Reshaping a nanobody against a Zooshikella Hpt domain

A helical surface that mixes greasy and charged side chains poses a double problem. A binder has to cover the nonpolar parts closely while leaving the charged groups either in water or beside a suitable partner. The site here, on an Hpt domain-containing protein from Zooshikella, is of this kind, with prolines and leucines lying among glutamates, a histidine and an arginine. All structures and binding effects described here come from computation, with nothing measured in the laboratory.

Target sequence: MEHIDLAALQELQEVMEDEYNQLVETFIRDSEQRIAAMDEALAEHDAEQMRELAHSLKGSCLNMFITPLAHLAREIENLARERQLEPISPLILGLQQEFKTVSRLLKETLTD

Starting nanobody: EVQLVESGGGLVQAGGSLRLSCVASGITISDIVLAWYRQPPGNERDWVATIVAVEKAYADSVKGRFTVSRDNAKNTLYLQMNSLEPEDTATYYCWDAYTQIWGQGTLVTVSS

Backbone model:
Amino acid sequence: MEHIDLAALQELQEVMEDEYNQLVETFIRDSEQRIAAMDEALAEHDAEQMRELAHSLKGSCLNMFITPLAHLAREIENLARERQLEPISPLILGLQQEFKTVSRLLKETLTD
Amino acid sequence: EVQLVESGGGLVQAGGSLRLSCVASGITISDIVLAWYRQPPGNERDWVATIVAVEKAYADSVKGRFTVSRDNAKNTLYLQMNSLEPEDTATYYCWDAYTQIWGQGTLVTVSS
């Protein structure tokens, strides 16, 4: 299974040149913060905050060609919009596991 | 091509049991988030159960009666349904969060 479209990411890297590493590092930091905030939103039963976090994460993943992570975020966004929080907890677990894989792969694309 | 094919549905009396199967092809199920949903006649789709690695989650309406499991060697997701009630009557679908592929569904009818 392809976690990231690496061919598309390589094209982005060629366009960004010296700024690519900062793009990746910013994505990882922001995504880490959003995912952590989802745990808090779930604990507080805050469906609106969950929807906003999931929407933002989905957008960032699509811009970086990270389709499986974007799909998980989209489902969380959909459930939060309908205020159906029950099924979100296991999806956050899946999101955390996928993000760990994606983060490792992105770091491997960094240049010194 | 990714396909999910459900089977094992049928007519059963209240209090009975059924085991549903979802056989996957074109994808390895050990690495993904899988769920069961159901659609009662004339109603919207409801979440039933999700499995993420070894973690399992259930809708409140089925807790203690239904068990989701995965057999990686057979590339198959299961739903064991015990103590069936007429309210469990629905078409049951398996779903893969990563590809967002649905199965074709299998009908469960629980009588009297």

Residues are numbered sequentially along each chain, without an antibody numbering scheme. At the outset, the nanobody's CDR2 lies over target P90 and L93, and V33 in CDR1 touches target L72. CDR3 reaches target M1, P68, H71, L72, R74, E75 and E98. From the framework, Y37 hydrogen-bonds to target E75 and W47 rests on target E86 and P87. Every substitution is in the nanobody, and each candidate is compared with the working design, the best one so far.

The first candidate combines T50A in CDR2 with T99V in CDR3 and is a far poorer predicted binder. T50 sits against target P90, whereas T99 only grazes target H71. The variant cannot be placed on the target with confidence, so its contacts are unknown. Shortening T50 may remove support from the proline, but the two effects cannot be separated.

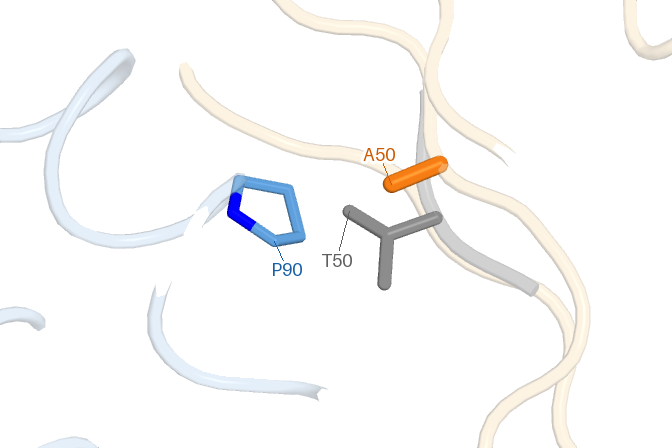
T50A beside target P90, with the old side chain in gray, the new one in orange and target residues in blue. Only one of the repeated predictions is pictured each time, with dashes for its possible hydrogen bonds; only those that persist from model to model count as bonds in the text.

A53G, in CDR2, comes out ahead in the prediction. Alanine and glycine both just brush target Q97, so the contacts do not explain the gain. Glycine allows backbone angles that other residues resist, which might help the loop settle. G53 joins the working design.

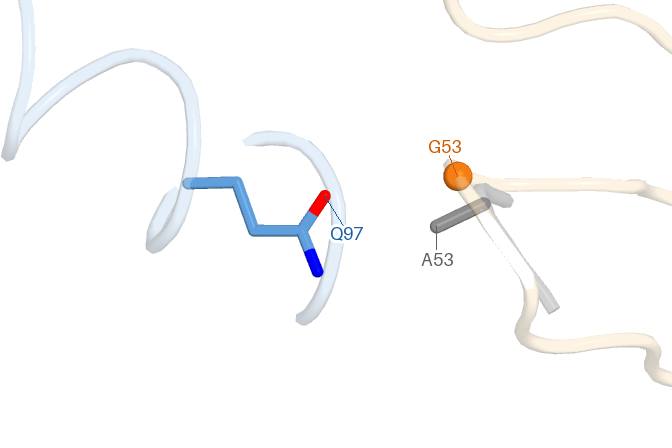
A53G near target Q97.

The same exchange in CDR3, A97G, is predicted to destabilize the complex. Alanine lightly touches target H71 and L72, and glycine keeps these faint contacts while also skimming target P68. No clear loss accounts for the result, though a looser loop could be costly. Alanine stays for now.

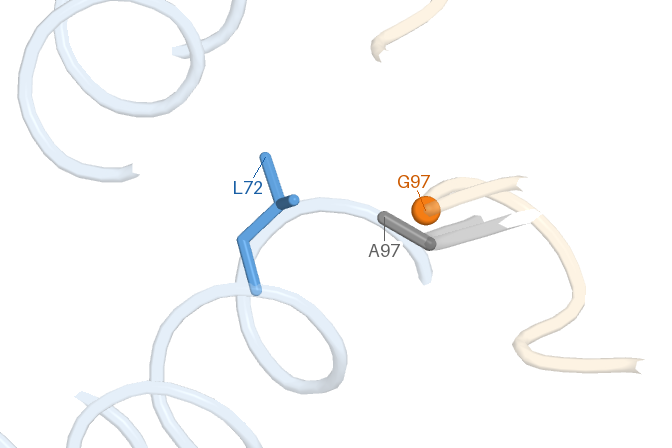
A97G near target L72.

Y98N with Q100N, both in CDR3, gives a poorer predicted binder. Y98 spreads over target M1, P68, L72 and E98 and hydrogen-bonds to that glutamate, while N98 keeps only the backbone hydrogen bond to target H71. Q100 lies against target H71 and hydrogen-bonds to its backbone and to target R74, but the shorter N100 hardly reaches the arginine. Both positions lose contacts, so neither can be blamed alone.

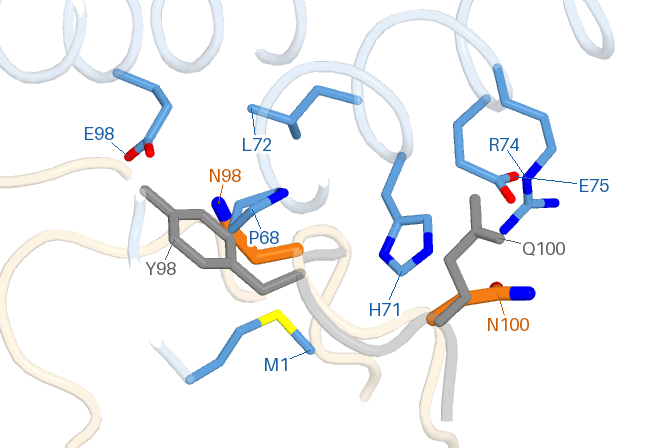
Y98N and Q100N with target M1, P68, H71, L72, R74, E75 and E98.

T50Y is predicted to be severely damaging. Where threonine meets only target P90, tyrosine also covers target P87 and L91 and hydrogen-bonds to target E75, as does the nanobody's Y37. Elsewhere, however, D60 loses its backbone hydrogen bond to target E86, and Y98 its bond to target E98. The ring may be too large for the space, making local contacts at the expense of the overall fit.

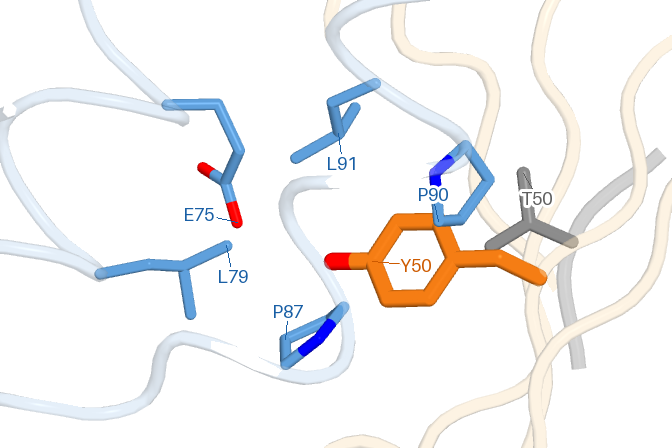
T50Y among target E75, L79, P87, P90 and L91.

Q100G on its own is predicted to be tolerated, with no real change. Glycine gives up the glutamine's packing on target H71 and its bond to target R74, but has a backbone hydrogen bond to the histidine. Nearby, A97 gains a backbone bond to target H71 and settles on target L72, while Y98 lets go of target E98. Gains and losses appear to balance, and the working design keeps Q100.

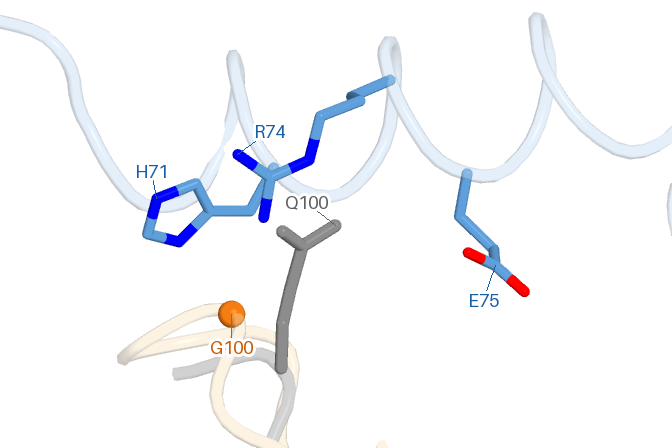
Q100G with target H71, R74 and E75.

A57H, in CDR2, is predicted to stabilize the complex. Both residues rest on target P90, so there is no new partner. A flat imidazole can cover more of a proline ring than a methyl group can, which is a plausible source of the gain. H57 is carried forward alongside G53.

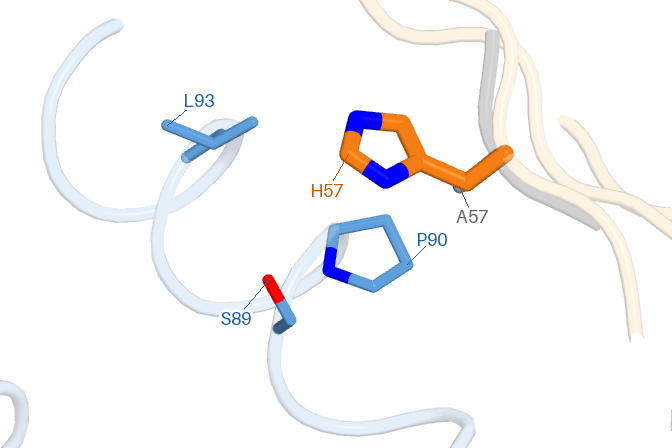
A57H next to target S89, P90 and L93.

With V52I, also in CDR2, the candidate falls behind in the prediction. Valine bridges target P90 and L93, whereas isoleucine contacts target L93 and G94 and leaves the proline. One extra carbon seems enough to move this side chain off its seat, and valine is retained.

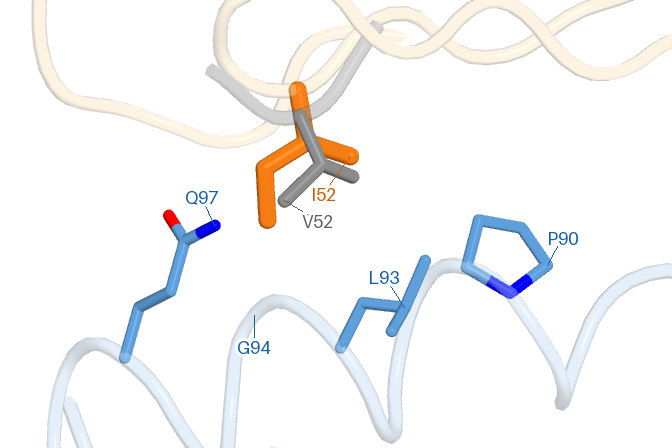
V52I with target P90, L93, G94 and Q97.

Y98L leaves predicted binding about where it was. Leucine preserves the packing on target M1, P68 and L72 and the backbone bond to target H71. Contact with target E98 disappears, and the nanobody's I27 now meets target M1. This suggests that nonpolar coverage matters more here than the aromatic ring or its hydroxyl. With nothing gained, Y98 stays.

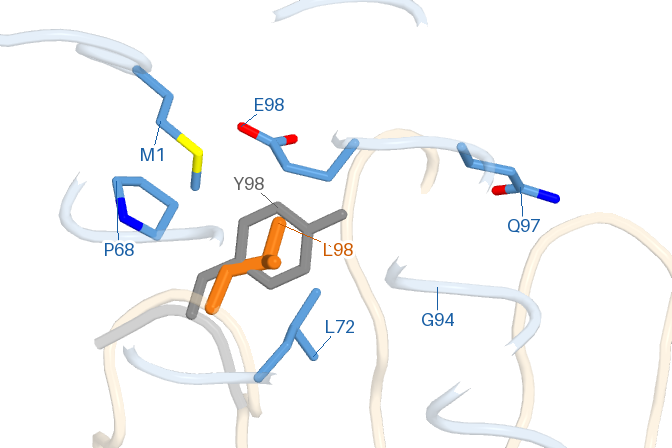
Y98L with target M1, P68, L72, G94, Q97 and E98.

T99L is likewise neutral in the prediction and is not adopted. Leucine, like threonine, makes only glancing contact with target H71. This tolerance hints that T50A was the more harmful half of the first candidate, although valine alone at position 99 is untested.

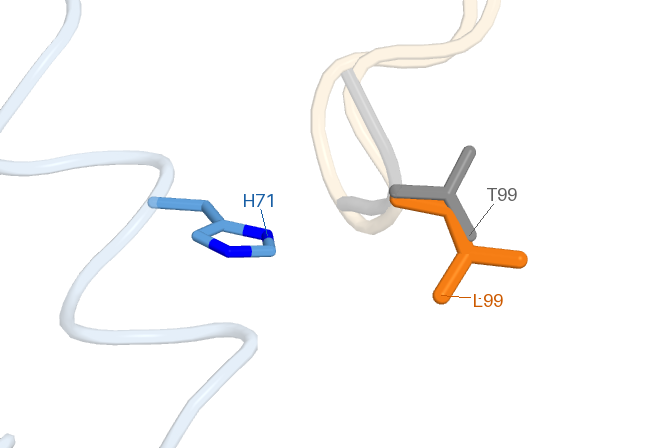
T99L near target H71.

The candidate carrying T50I comes out far behind in the prediction. Isoleucine holds on to target P90 and adds target L91, but the nanobody's E44 now lies close to target E82, pairing like charges. As with tyrosine, greater bulk may shift how the nanobody sits, and losing threonine's hydroxyl could also matter. T50 remains.

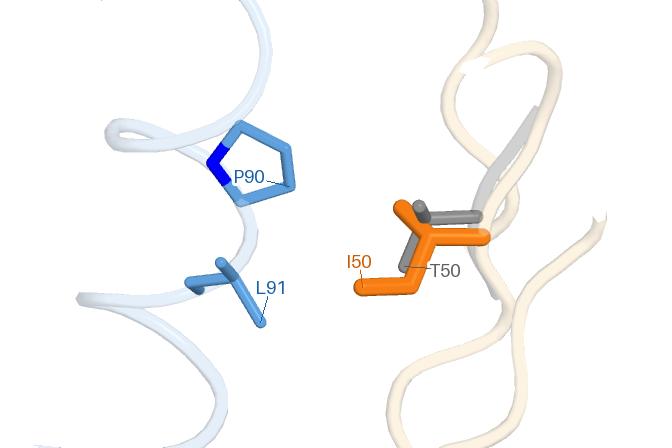
T50I against target P90 and L91.

A97G and Q100G together make a better predicted binder. G97 only skims target P68, H71 and L72, and G100 trades the glutamine's hydrogen bonds and packing for a light touch on target H71 and R74. The gains appear elsewhere. Framework R45 makes a backbone hydrogen bond to target Q84, W47 extends onto target P90, and Y98 bonds to the backbone of target E2 while releasing target L72 and E98.

Separately, before H57 was present, these substitutions were unfavorable and neutral. Together they may let CDR3 relax and the framework sit closer, showing that single results need not add up. Both glycines enter the working design.

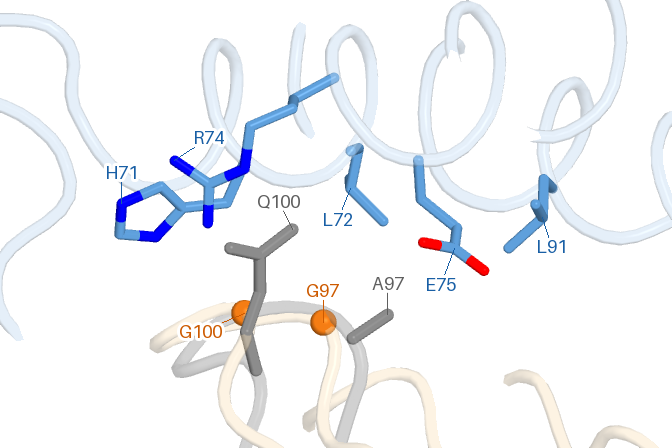
A97G and Q100G with target H71, L72, R74, E75 and L91.

H57Q with G100E is predicted to destabilize the complex greatly. Q57 still rests on target P90, and E100 lies against target H71 and R74, forming a salt bridge with the arginine. Yet the recently gained contacts of R45, W47 and Y98 all vanish, and Y98 returns to target E98. The salt bridge evidently does not make up for what the pair costs, though the loss could come from either position.

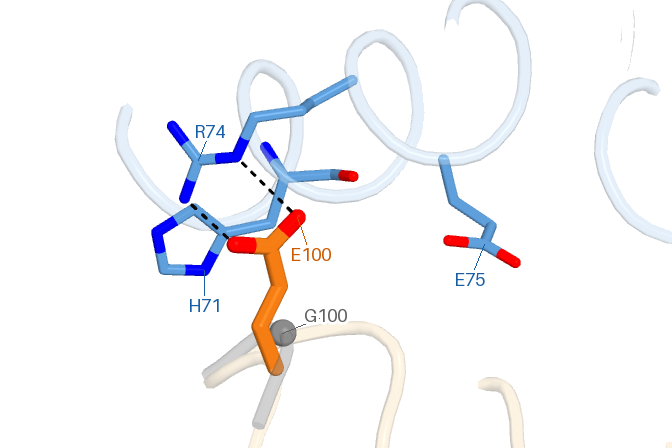
G100E with target H71, R74 and E75.

Pairing E55Q in CDR2 with Y98S yields a much poorer predicted binder. E55 scarcely reaches target L93, while Y98 covers target M1, E2 and P68. No reliable bound arrangement emerges for the variant. Serine is too small to provide that coverage and is the likelier cause, but E55Q is not tested separately.

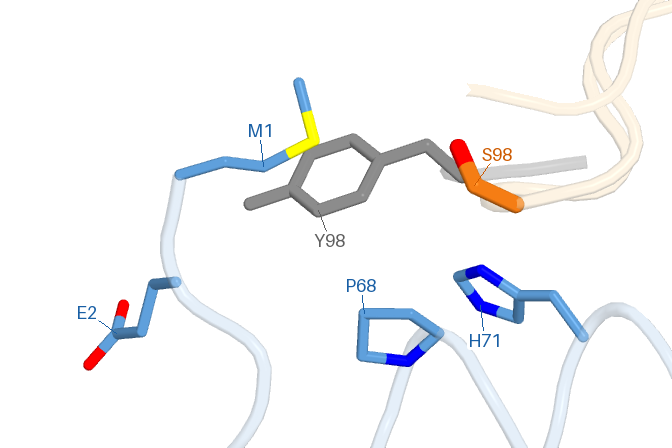
Y98S, laid onto the earlier design's pose, with target M1, E2, P68 and H71.

A59S, in CDR2, makes no appreciable difference to the prediction. Both side chains sit at the fringe of target E86, and the added hydroxyl finds no hydrogen bond with the target. Alanine is kept.

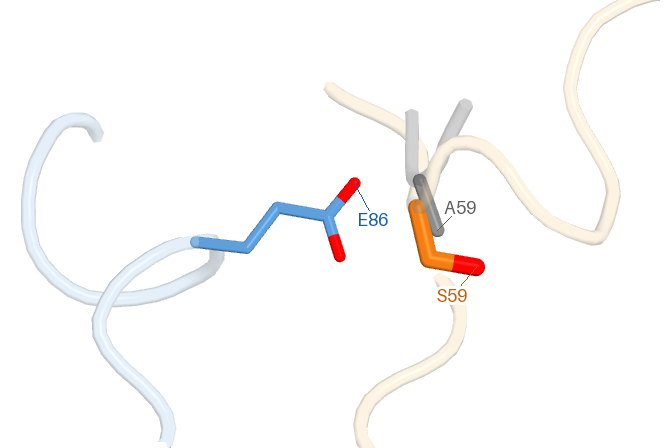
A59S near target E86.

H57D is predicted to be damaging. Aspartate still touches target P90, but the nanobody's V52 loses the proline as E55 moves onto target L93. A small, strongly hydrated carboxylate is probably a poor cover for a nonpolar ring, and histidine stays.

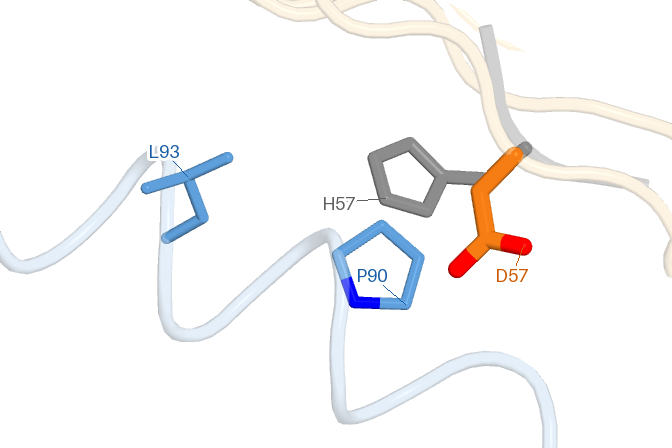
H57D beside target P90 and L93.

V54D in CDR2, combined with G100Q, falls far behind in the prediction. Position 54 has no consistent target contact with either residue. The restored Q100 again lies against target H71 and bonds to its backbone, but R45 loses target Q84, W47 loses target P90, and T99 loses its backbone bond to target H71. Glutamine in a loop containing G97 echoes the unfavorable A97G candidate, although the new charge at 54 may contribute.

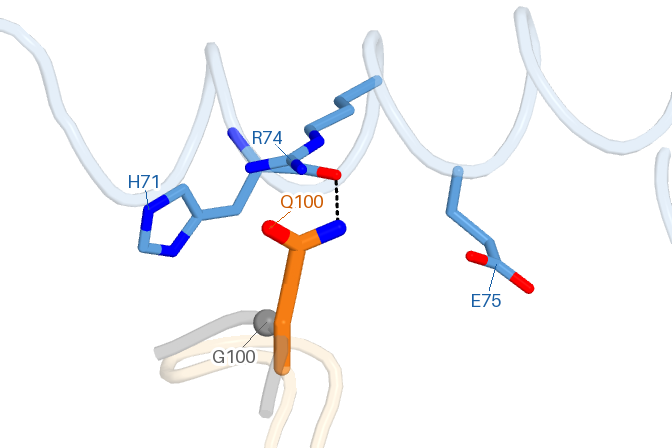
G100Q with target H71, R74 and E75.

Y98F together with G100F is predicted to be strongly damaging. F98 contacts target M1, H3 and P68 but lacks the tyrosine's hydrogen bonds to target E2 and H71. F100 presses on target H71 and L72, while V33 loses that leucine, Y37 its bond to target E75, and R45 its bond to target Q84. The added ring may wedge the surfaces apart, though Y98F could share the blame.

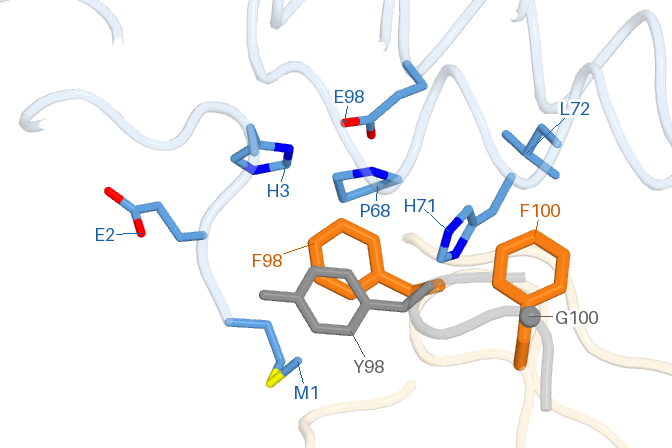
Y98F and G100F with target M1, E2, H3, P68, H71, L72 and E98.

The best design overall carries A53G, A57H, A97G and Q100G. It is a far better predicted binder than the starting nanobody, and its interface is modelled with confidence.

Final nanobody: EVQLVESGGGLVQAGGSLRLSCVASGITISDIVLAWYRQPPGNERDWVATIVGVEKHYADSVKGRFTVSRDNAKNTLYLQMNSLEPEDTATYYCWDGYTGIWGQGTLVTVSS

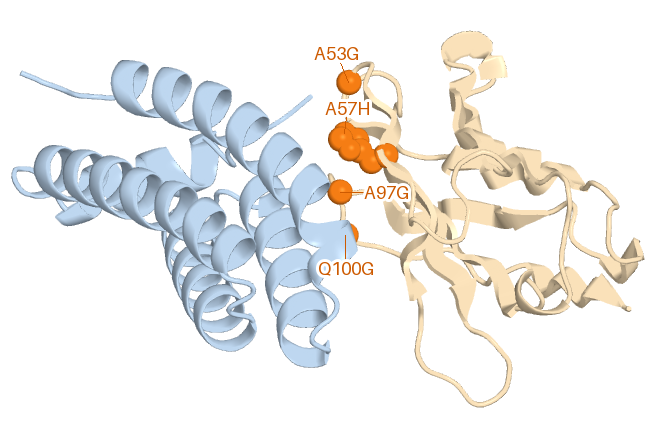
The whole final complex, with the target in pale blue, the nanobody in pale orange and the side chains that differ from the start as orange spheres.

For this target, the predictions favor a close fit around its P90, supplied by the nanobody's W47, T50, V52 and H57. Threonine is preferred at 50, valine at 52 and histidine over alanine or aspartate at 57, with glycine nearby at 53. The final model also uses V33 on target L72, Y37 and W95 at target E75, W95 on target L91, and R45 in a salt bridge with target E82, though these positions were never varied.

In CDR3, the predictions favor a sizeable hydrophobic side chain at 98 over target M1 and P68, backbone hydrogen bonds to target H71, and glycines at 97 and 100 as a pair. Positions 59 and 99 appear more forgiving. They argue against extra bulk at 50 or 52 and an acid at 57. Less certainly, because these came in paired substitutions, they disfavor small polar residues at 98 and any sizeable side chain at 100 once 97 is glycine. Above all, they caution against gaining a local contact at the cost of the fit across the rest of the site.